The target is a segment of the PTS sugar transporter subunit IIABC from Mycoplasmopsis cynos. The site covers the edge and face of a beta sheet, with neighboring loops and a helix.

Target sequence: MNKMKKKIEHKKNTIYQVDDLPFKISTLNSYLGVENYRVIDSKPSRLNIEIKDIAKVDLEKIKKLKGVSGIFVKSSTISIILGVYTNSVYQALNNNKRG

Starting minibinder, 94 residues: SEEMEEYKKILIEFAKELIKLGLSRETIKKGLKDLLKNRFGLSNKEIIILLYYAIEEVEGFEYAEFNPENDENGEKAIDNLIDVIIDVIKDELQ

Folding the sequences together gives this model.
């Protein structure tokens, strides 16, 4: 019976997260560029990604994706603001790397 | 504007104060939303713009790309950006 376990895990975690993806992960992969990125880490409400060639990244299209509030850029690192979708997108990008 | 620059400074210092007090994330978010909506009296669009400028200043981001026009309501974007400023300020204070 998992009711108590789910309740405890929800209260211990920091930010509410949903399991659903807000868009196809292949779409985001395309906008980041084939073999153009490495996922650095997942913060509570944003995803940090290192980019090899920023010119290959379609920032305009990424910022319009469902669930994306915006993108911050510093050097070759981008931070995609995903809120409740952050963990699901993080996991999907890591799984997509294996093919 | 000079008024928005002043609001930005107050927001950052207030967030630092709340974080240093060890308050829960939920309590800090409520306090920041109250400051922005009720004390400053800003619209959702103004709040989003202010949050972007504050985050850029604290973290040192070179630029941001955001879409303030097409959010079904600005509340979701504000909630997400408040989580970001809390995190970048926490990292700054370490």
């Amino acid at each position: 019976m998992n009711k108590m376990k789910k309740k405890i895990e929800h209260k211990k975690n920091t930010i509410y997260q949903v399991d659903d993806l807000p868009f196809k992960i292949s779409t985001l992969n395309s906008y980041l560029g084939v073999e153009n990125y490495r996922v650095i880490d997942s913060k509570p409400s944003r995803l940090n990604i290192e980019i090899k060639d920023i010119a290959k990244v379609d920032l305009e299209k990424i910022k319009k994706l469902k669930g994306v509030s915006g993108i911050f850029v510093k050097s070759s690192t981008i931070s995609i603001i995903l809120g409740v979708y952050t963990n699901s997108v993080y996991q999907a990008l890591n799984n997509n790397k294996r093919g | 504007s000079e008024e928005m620059e002043e609001y930005k400074k107050i927001l950052i210092e207030f967030a630092k104060e709340l974080i240093k007090l060890g308050l829960s994330r939920e309590t800090i978010k409520k306090g920041l939303k109250d400051l922005l909506k009720n004390r400053f009296g800003l619209s959702n669009k103004e709040i989003i713009i202010l949050l972007y400028y504050a985050i850029e200043e604290v973290e040192g981001f070179e630029y941001a790309e955001f879409n303030p026009e097409n959010d079904e309501n600005g509340e979701k974007a504000i909630d997400n950006l408040i989580d970001v400023i809390i995190d970048v300020i926490k990292d700054e204070l370490q």

The binder's strand pairs with target Ile71 and Val73, while its third and fourth helices lie against target Phe72. Each variant is built on the current lead, initially the starting design, and compared with it. All structures and effects of changes are computed predictions, not measurements.

## Variant 1

The Phe61Met/Tyr63Val variant is predicted to leave the binder about as able to bind the target, and is not adopted. Loop residue Met61 trades target Ser79 for Val73. Strand residue Val63 meets target Phe72 but gives up Leu59 and the backbone hydrogen bond to Val73. New hydrophobic packing may offset the losses.

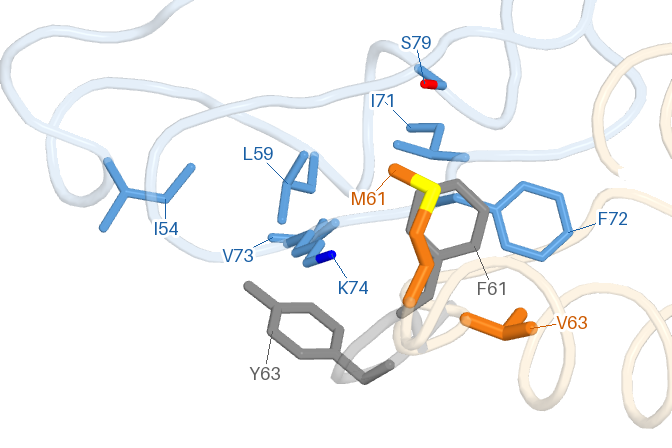
Phe61Met/Tyr63Val near target Leu59, Phe72 and Val73, with old side chains gray, new ones orange and target residues blue. Throughout, dashed lines are the polar contacts of just the one model drawn; only those that persist from model to model count as bonds in the text.

## Variant 2

In the model, Glu62Trp/Asp83Ser performs worse than the current lead. Trp62 keeps the strand pairing but loses glutamate's hydrogen bond to the backbone of target Ser75. On helix 4, Ser83 exchanges contact with target Ile15 for a hydrogen bond to Ser45. Either loss could be responsible.

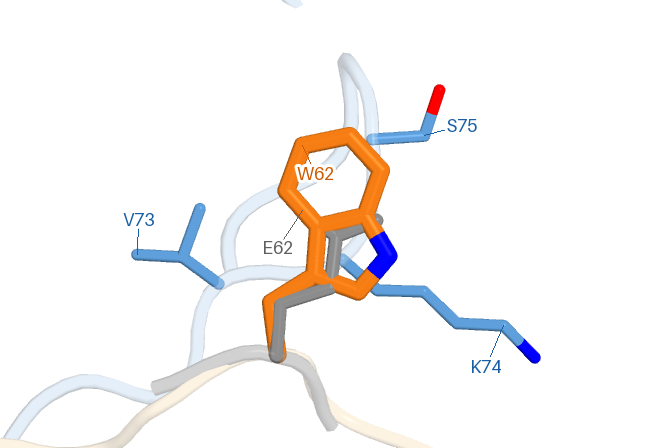
Glu62Trp beside target Val73, Lys74 and Ser75.

## Variant 3

In the Phe61Tyr/Ala64Asp variant, predicted recognition of the target is poorer. Tyr61 trades target Ser79 for Val73, and Asp64 loses alanine's contact with target Phe72. Binder Glu65 also loses its backbone bond to target Ile71, so a charge beside the aromatic ring may unsettle the strand.

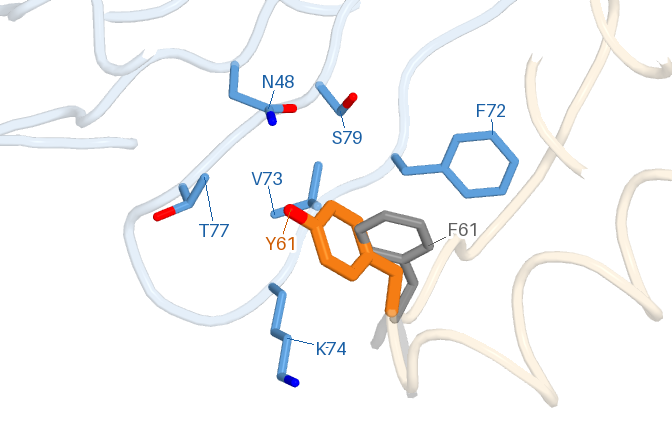
Phe61Tyr among target Phe72, Val73, Lys74 and Ser79.

## Variant 4

Introducing Ile55Ala/Tyr63Trp/Ala64Leu is expected to impair binding. All three positions keep their target partners, Phe72 for Ala55 and Leu64, and Leu59 and Val73 for Trp63. Binder Phe61 loses target Lys74, but otherwise the contacts explain little.

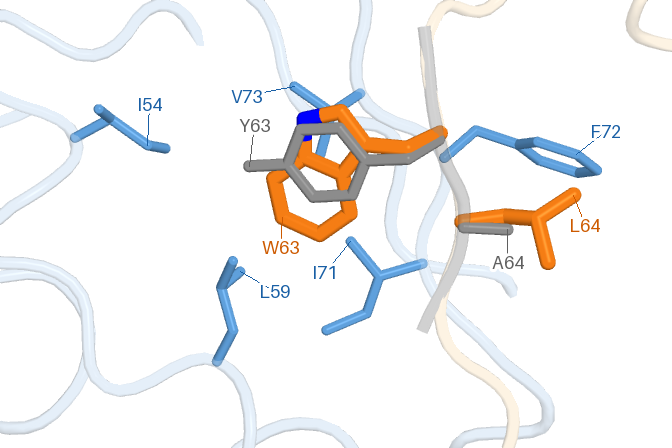
Tyr63Trp/Ala64Leu near target Leu59, Phe72 and Val73.

## Variant 5

The Glu56Val/Val84Ser variant is predicted to leave the binder less able to bind. Val56 still lies against target Phe72, but Ser84 only grazes target Ile81, where valine rested. A small polar side chain probably suits that hydrophobic neighbor poorly.

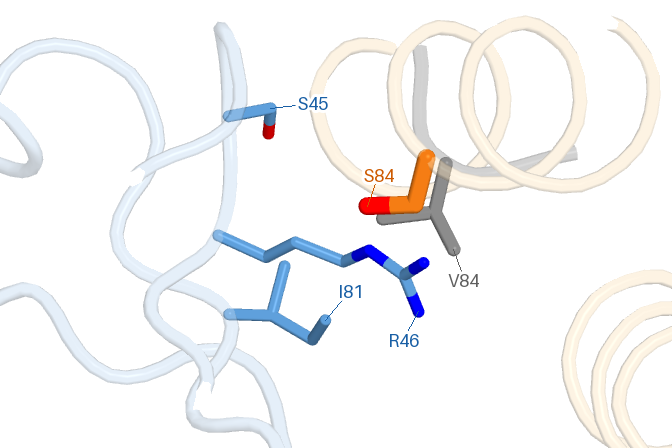
Val84Ser near target Ser45, Arg46 and Ile81.

## Variant 6

Against the target, Glu62Pro/Asp83Ser is computed to perform far worse than the current lead. The binder cannot be placed reliably, so its contacts are unknown. Proline lacks an amide hydrogen and may break the backbone pairing that Glu62 makes with target Val73. Asp83Ser also appears in the milder variant 2, which points toward the proline.

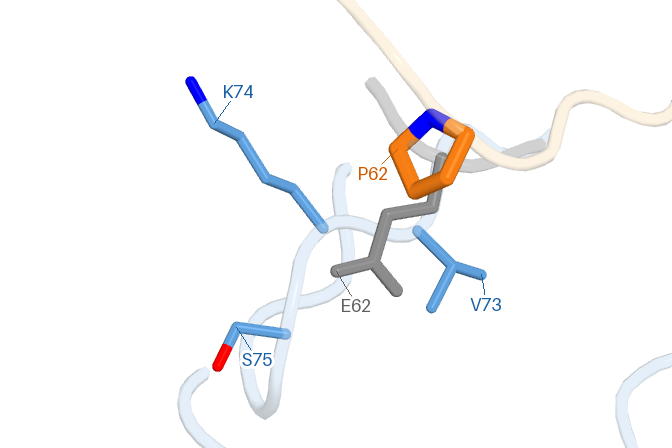
Glu62Pro with target Val73, Lys74 and Ser75.

## Variant 7

With Ala77Ser/Val84Ile, modelled recognition is poorer. Binder position 77 remains at the fringe of target Ser69, while Ile84 keeps target Ile81 and adds Arg46. New contacts form elsewhere, although binder Tyr63 leaves target Leu59. The contacts give no clear reason for the decline.

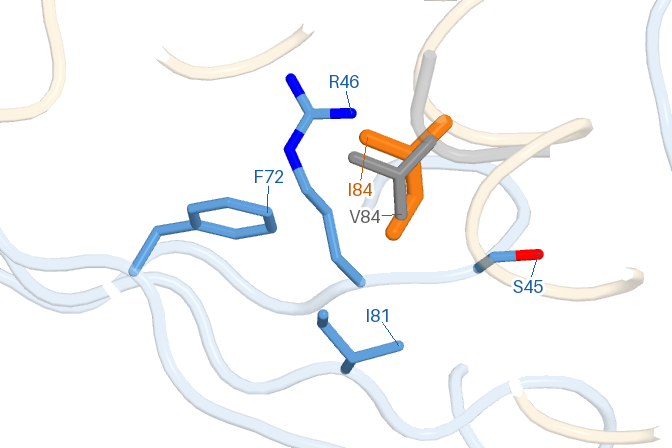
Val84Ile near target Arg46, Phe72 and Ile81.

## Variant 8

When introduced into this binder, Arg25Asp/Lys33Arg improves predicted binding, and both changes pass into the current lead. On helix 2, Arg25 lay against target Ile15, whereas Asp25 hydrogen bonds to Thr14. Position 33 has no stable target contact either way.

Helix 4 also gains contacts: Asp83 hydrogen bonds to target Ser45, Val84 meets the same serine, and Asp87 forms a salt bridge with target Arg46. Swapping a positive charge for a negative one may help the binder settle against this basic region, though neither change is tested alone.

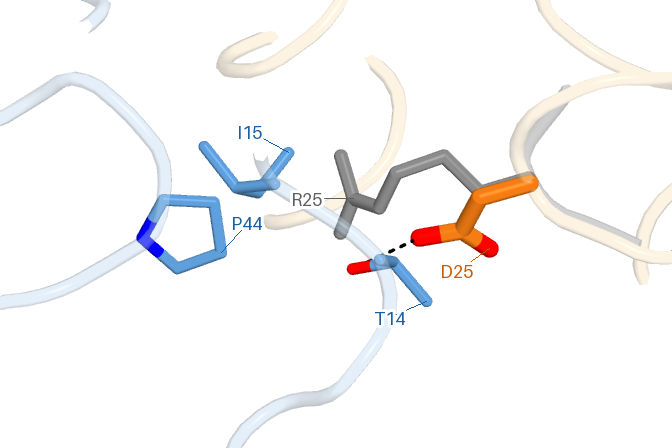
Arg25Asp near target Thr14, Ile15 and Pro44.

## Variant 9

The Tyr52Glu/Glu59Asp/Tyr63Asn variant is expected to be less able to bind. Glu52 loses tyrosine's hydrogen bond to target Ser69 and most of its contact with Phe72. Asn63 keeps only the backbone bond to target Val73. Asp59 retains the salt bridge to target Arg46 but not the bond to Lys74. Removing two aromatic rings probably costs useful packing.

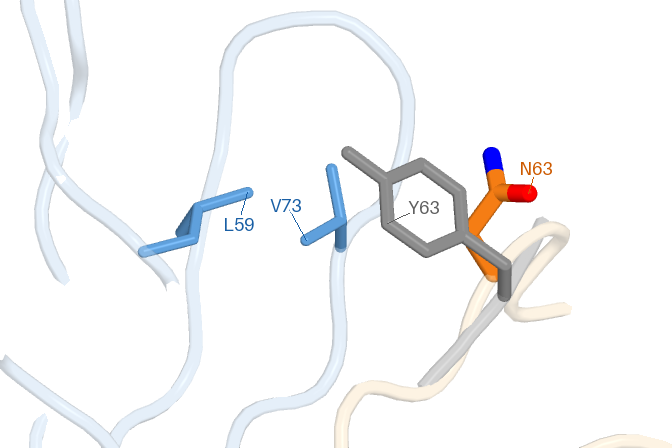
Tyr63Asn beside target Leu59 and Val73.

## Variant 10

In the prediction, Leu81Tyr/Asp83Pro/Val84Ala performs worse than the current lead. Tyr81 leaves target Phe72 for Ser69 and Ile81, Pro83 loses target Ser45, and Ala84 loses both target Ser45 and Ile81. Proline may also distort helix 4, despite new contacts elsewhere along it.

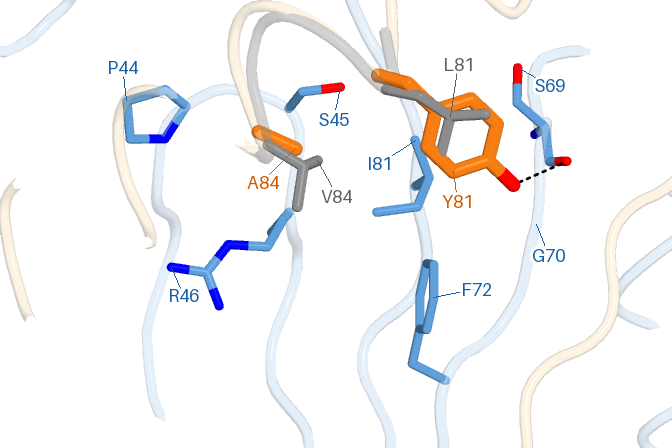
Leu81Tyr/Val84Ala near target Ser45, Ser69, Phe72 and Ile81.

## Variant 11

In the Ile55Val/Val88Asp variant, predicted recognition is far poorer. Val55 still meets target Phe72, and Asp88 gains a salt bridge to target Arg46, while binder Asp25 loses target Thr14. These contacts hardly explain so large a drop; a charge replacing valine may disturb the binder's own packing.

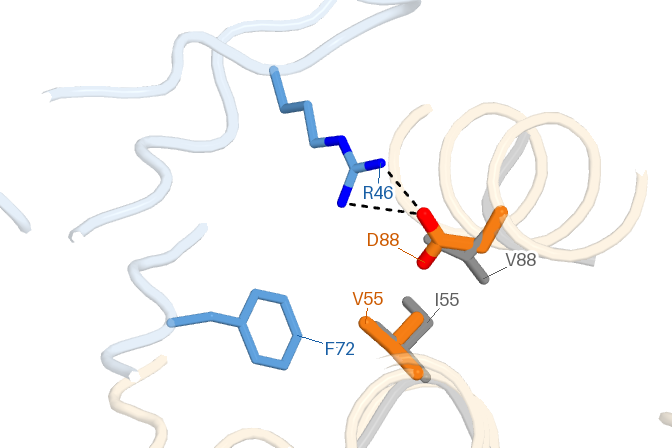
Ile55Val/Val88Asp with target Arg46 and Phe72.

## Variant 12

Introducing Asp25Lys/Glu62Thr impairs modelled binding. Lys25 hydrogen bonds to target Thr14 but no longer rests against it. Thr62 stays paired with target Val73 but loses Lys74 and Ser75. Both the restored positive charge and threonine's shorter reach are plausible causes.

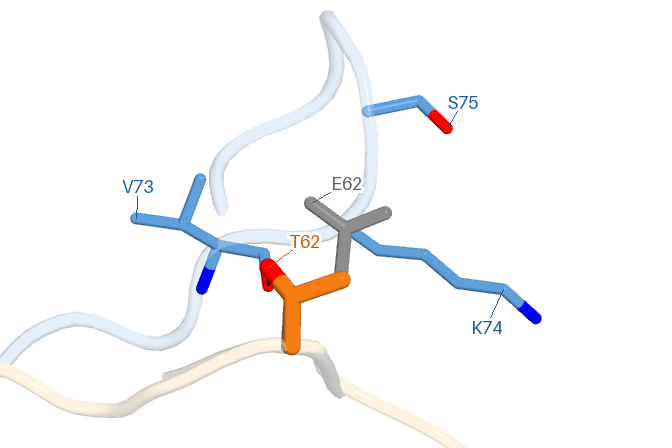
Glu62Thr beside target Val73, Lys74 and Ser75.

## Variant 13

The Ile55Val/Glu59Leu variant is predicted to bind less well. Val55 keeps target Phe72, and Leu59 keeps its backbone bond to target Lys74 but cannot form the salt bridge with Arg46. Binder Asp25 again loses target Thr14, so the shared Ile55Val may contribute.

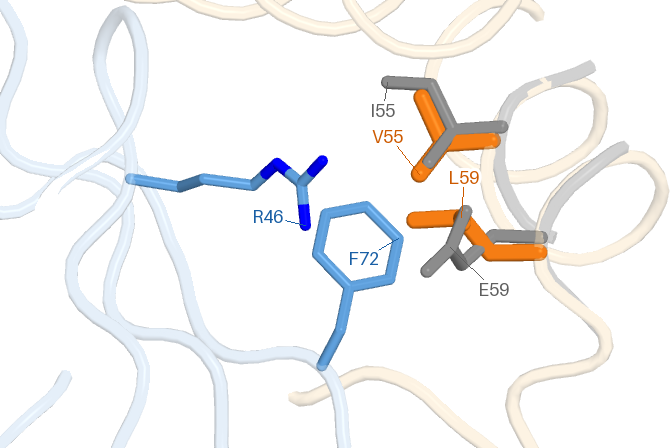
Ile55Val/Glu59Leu with target Arg46 and Phe72.

## Variant 14

Against the target, Ile55Val/Glu65Asp/Phe66Leu is computed to perform worse than the current lead. Asp65 keeps its bonds to target Lys63 and Ile71 but no longer reaches Leu59. Val55 still meets target Phe72, and Leu66 stays peripheral. Binder Tyr52 loses its bond to target Ser69 and binder Glu56 leaves target Phe72, suggesting that helix 3 shifts.

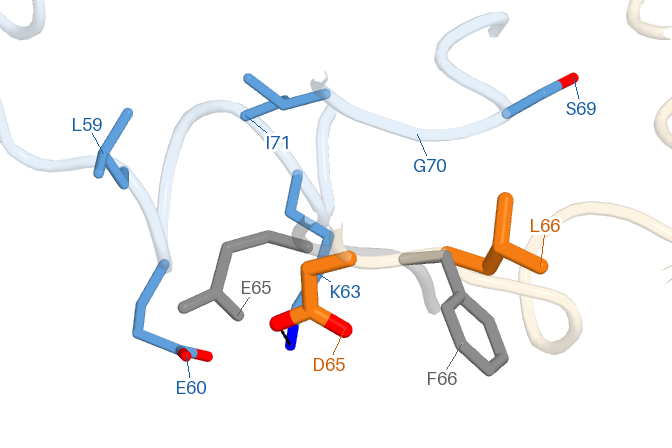
Glu65Asp/Phe66Leu near target Leu59, Glu60, Lys63 and Ile71.

## Variant 15

With Glu59Trp/Asn67Ala/Asp87Leu, predicted recognition is far poorer, and no dependable arrangement of the complex emerges. In the current lead, Glu59 and Asp87 both form salt bridges with target Arg46, and Asn67 touches target Lys63. Removing both acidic partners of one arginine is a plausible cause.

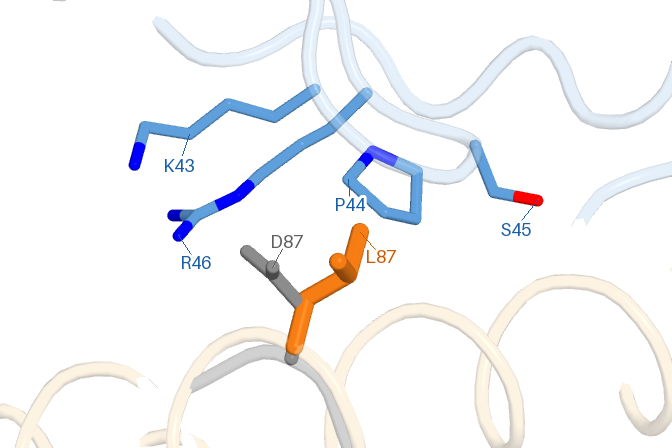
Asp87Leu laid onto the earlier design's pose, near target Lys43, Pro44 and Arg46.

## Variant 16

When introduced into this binder, Tyr52Phe/Asn70Trp/Lys76Ile improves predicted binding and becomes the current lead. Phe52 gives up the hydrogen bond to target Ser69 and lies against Gly70 as well as Phe72. Trp70 loses a hydrogen bond to target Val68 and, like Ile76, only brushes the target. A plain aromatic ring may fit well over the glycine, but the three changes cannot be credited separately.

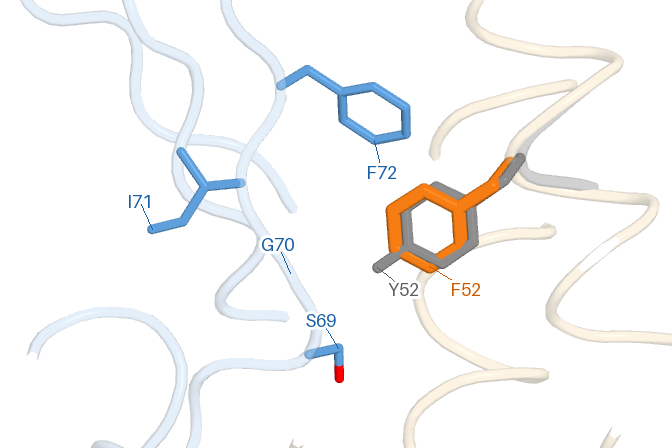
Tyr52Phe beside target Ser69, Gly70 and Phe72.

## What the target wants

The best design carries Arg25Asp/Lys33Arg/Tyr52Phe/Asn70Trp/Lys76Ile. It is predicted to bind far better than the starting design, with a confidently modelled interface.

Final sequence: SEEMEEYKKILIEFAKELIKLGLSDETIKKGLRDLLKNRFGLSNKEIIILLFYAIEEVEGFEYAEFNPEWDENGEIAIDNLIDVIIDVIKDELQ

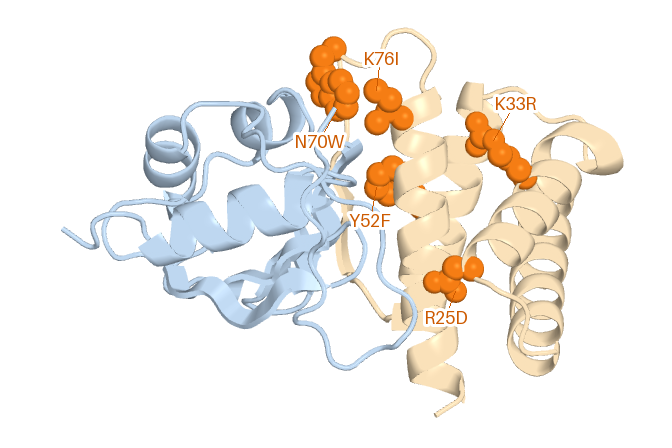
The final complex, with the target pale blue, the binder pale orange and side chains that differ from the start as orange spheres.

The predictions favor a largely hydrophobic cluster around target Phe72, supplied by binder Phe52, Ile55, Phe61, Ala64 and Leu81 together with Glu56, and a valine at binder position 84 against target Ile81. They also favor a binder strand at positions 62 to 65 paired with target Ile71 and Val73. Within it, Glu62 reaches target Ser75 and Glu65 pairs with target Lys63. Binder positions 61 and 63 tolerate methionine and valine together.

Acidic side chains suit the target's basic patch: binder Glu59 and Asp87 for target Arg46, binder Asp91 for target Lys43, and binder Asp83 for the nearby target Ser45. Aspartate also appears preferable to a basic residue at binder position 25, although its contact with target Thr14 is not part of the final interface.

The predictions argue against proline in the strand or helix 4, smaller or polar residues in the hydrophobic cluster, aspartate at binder position 88, and removing the acids around target Arg46. Every variant combines changes, so these preferences remain inferences.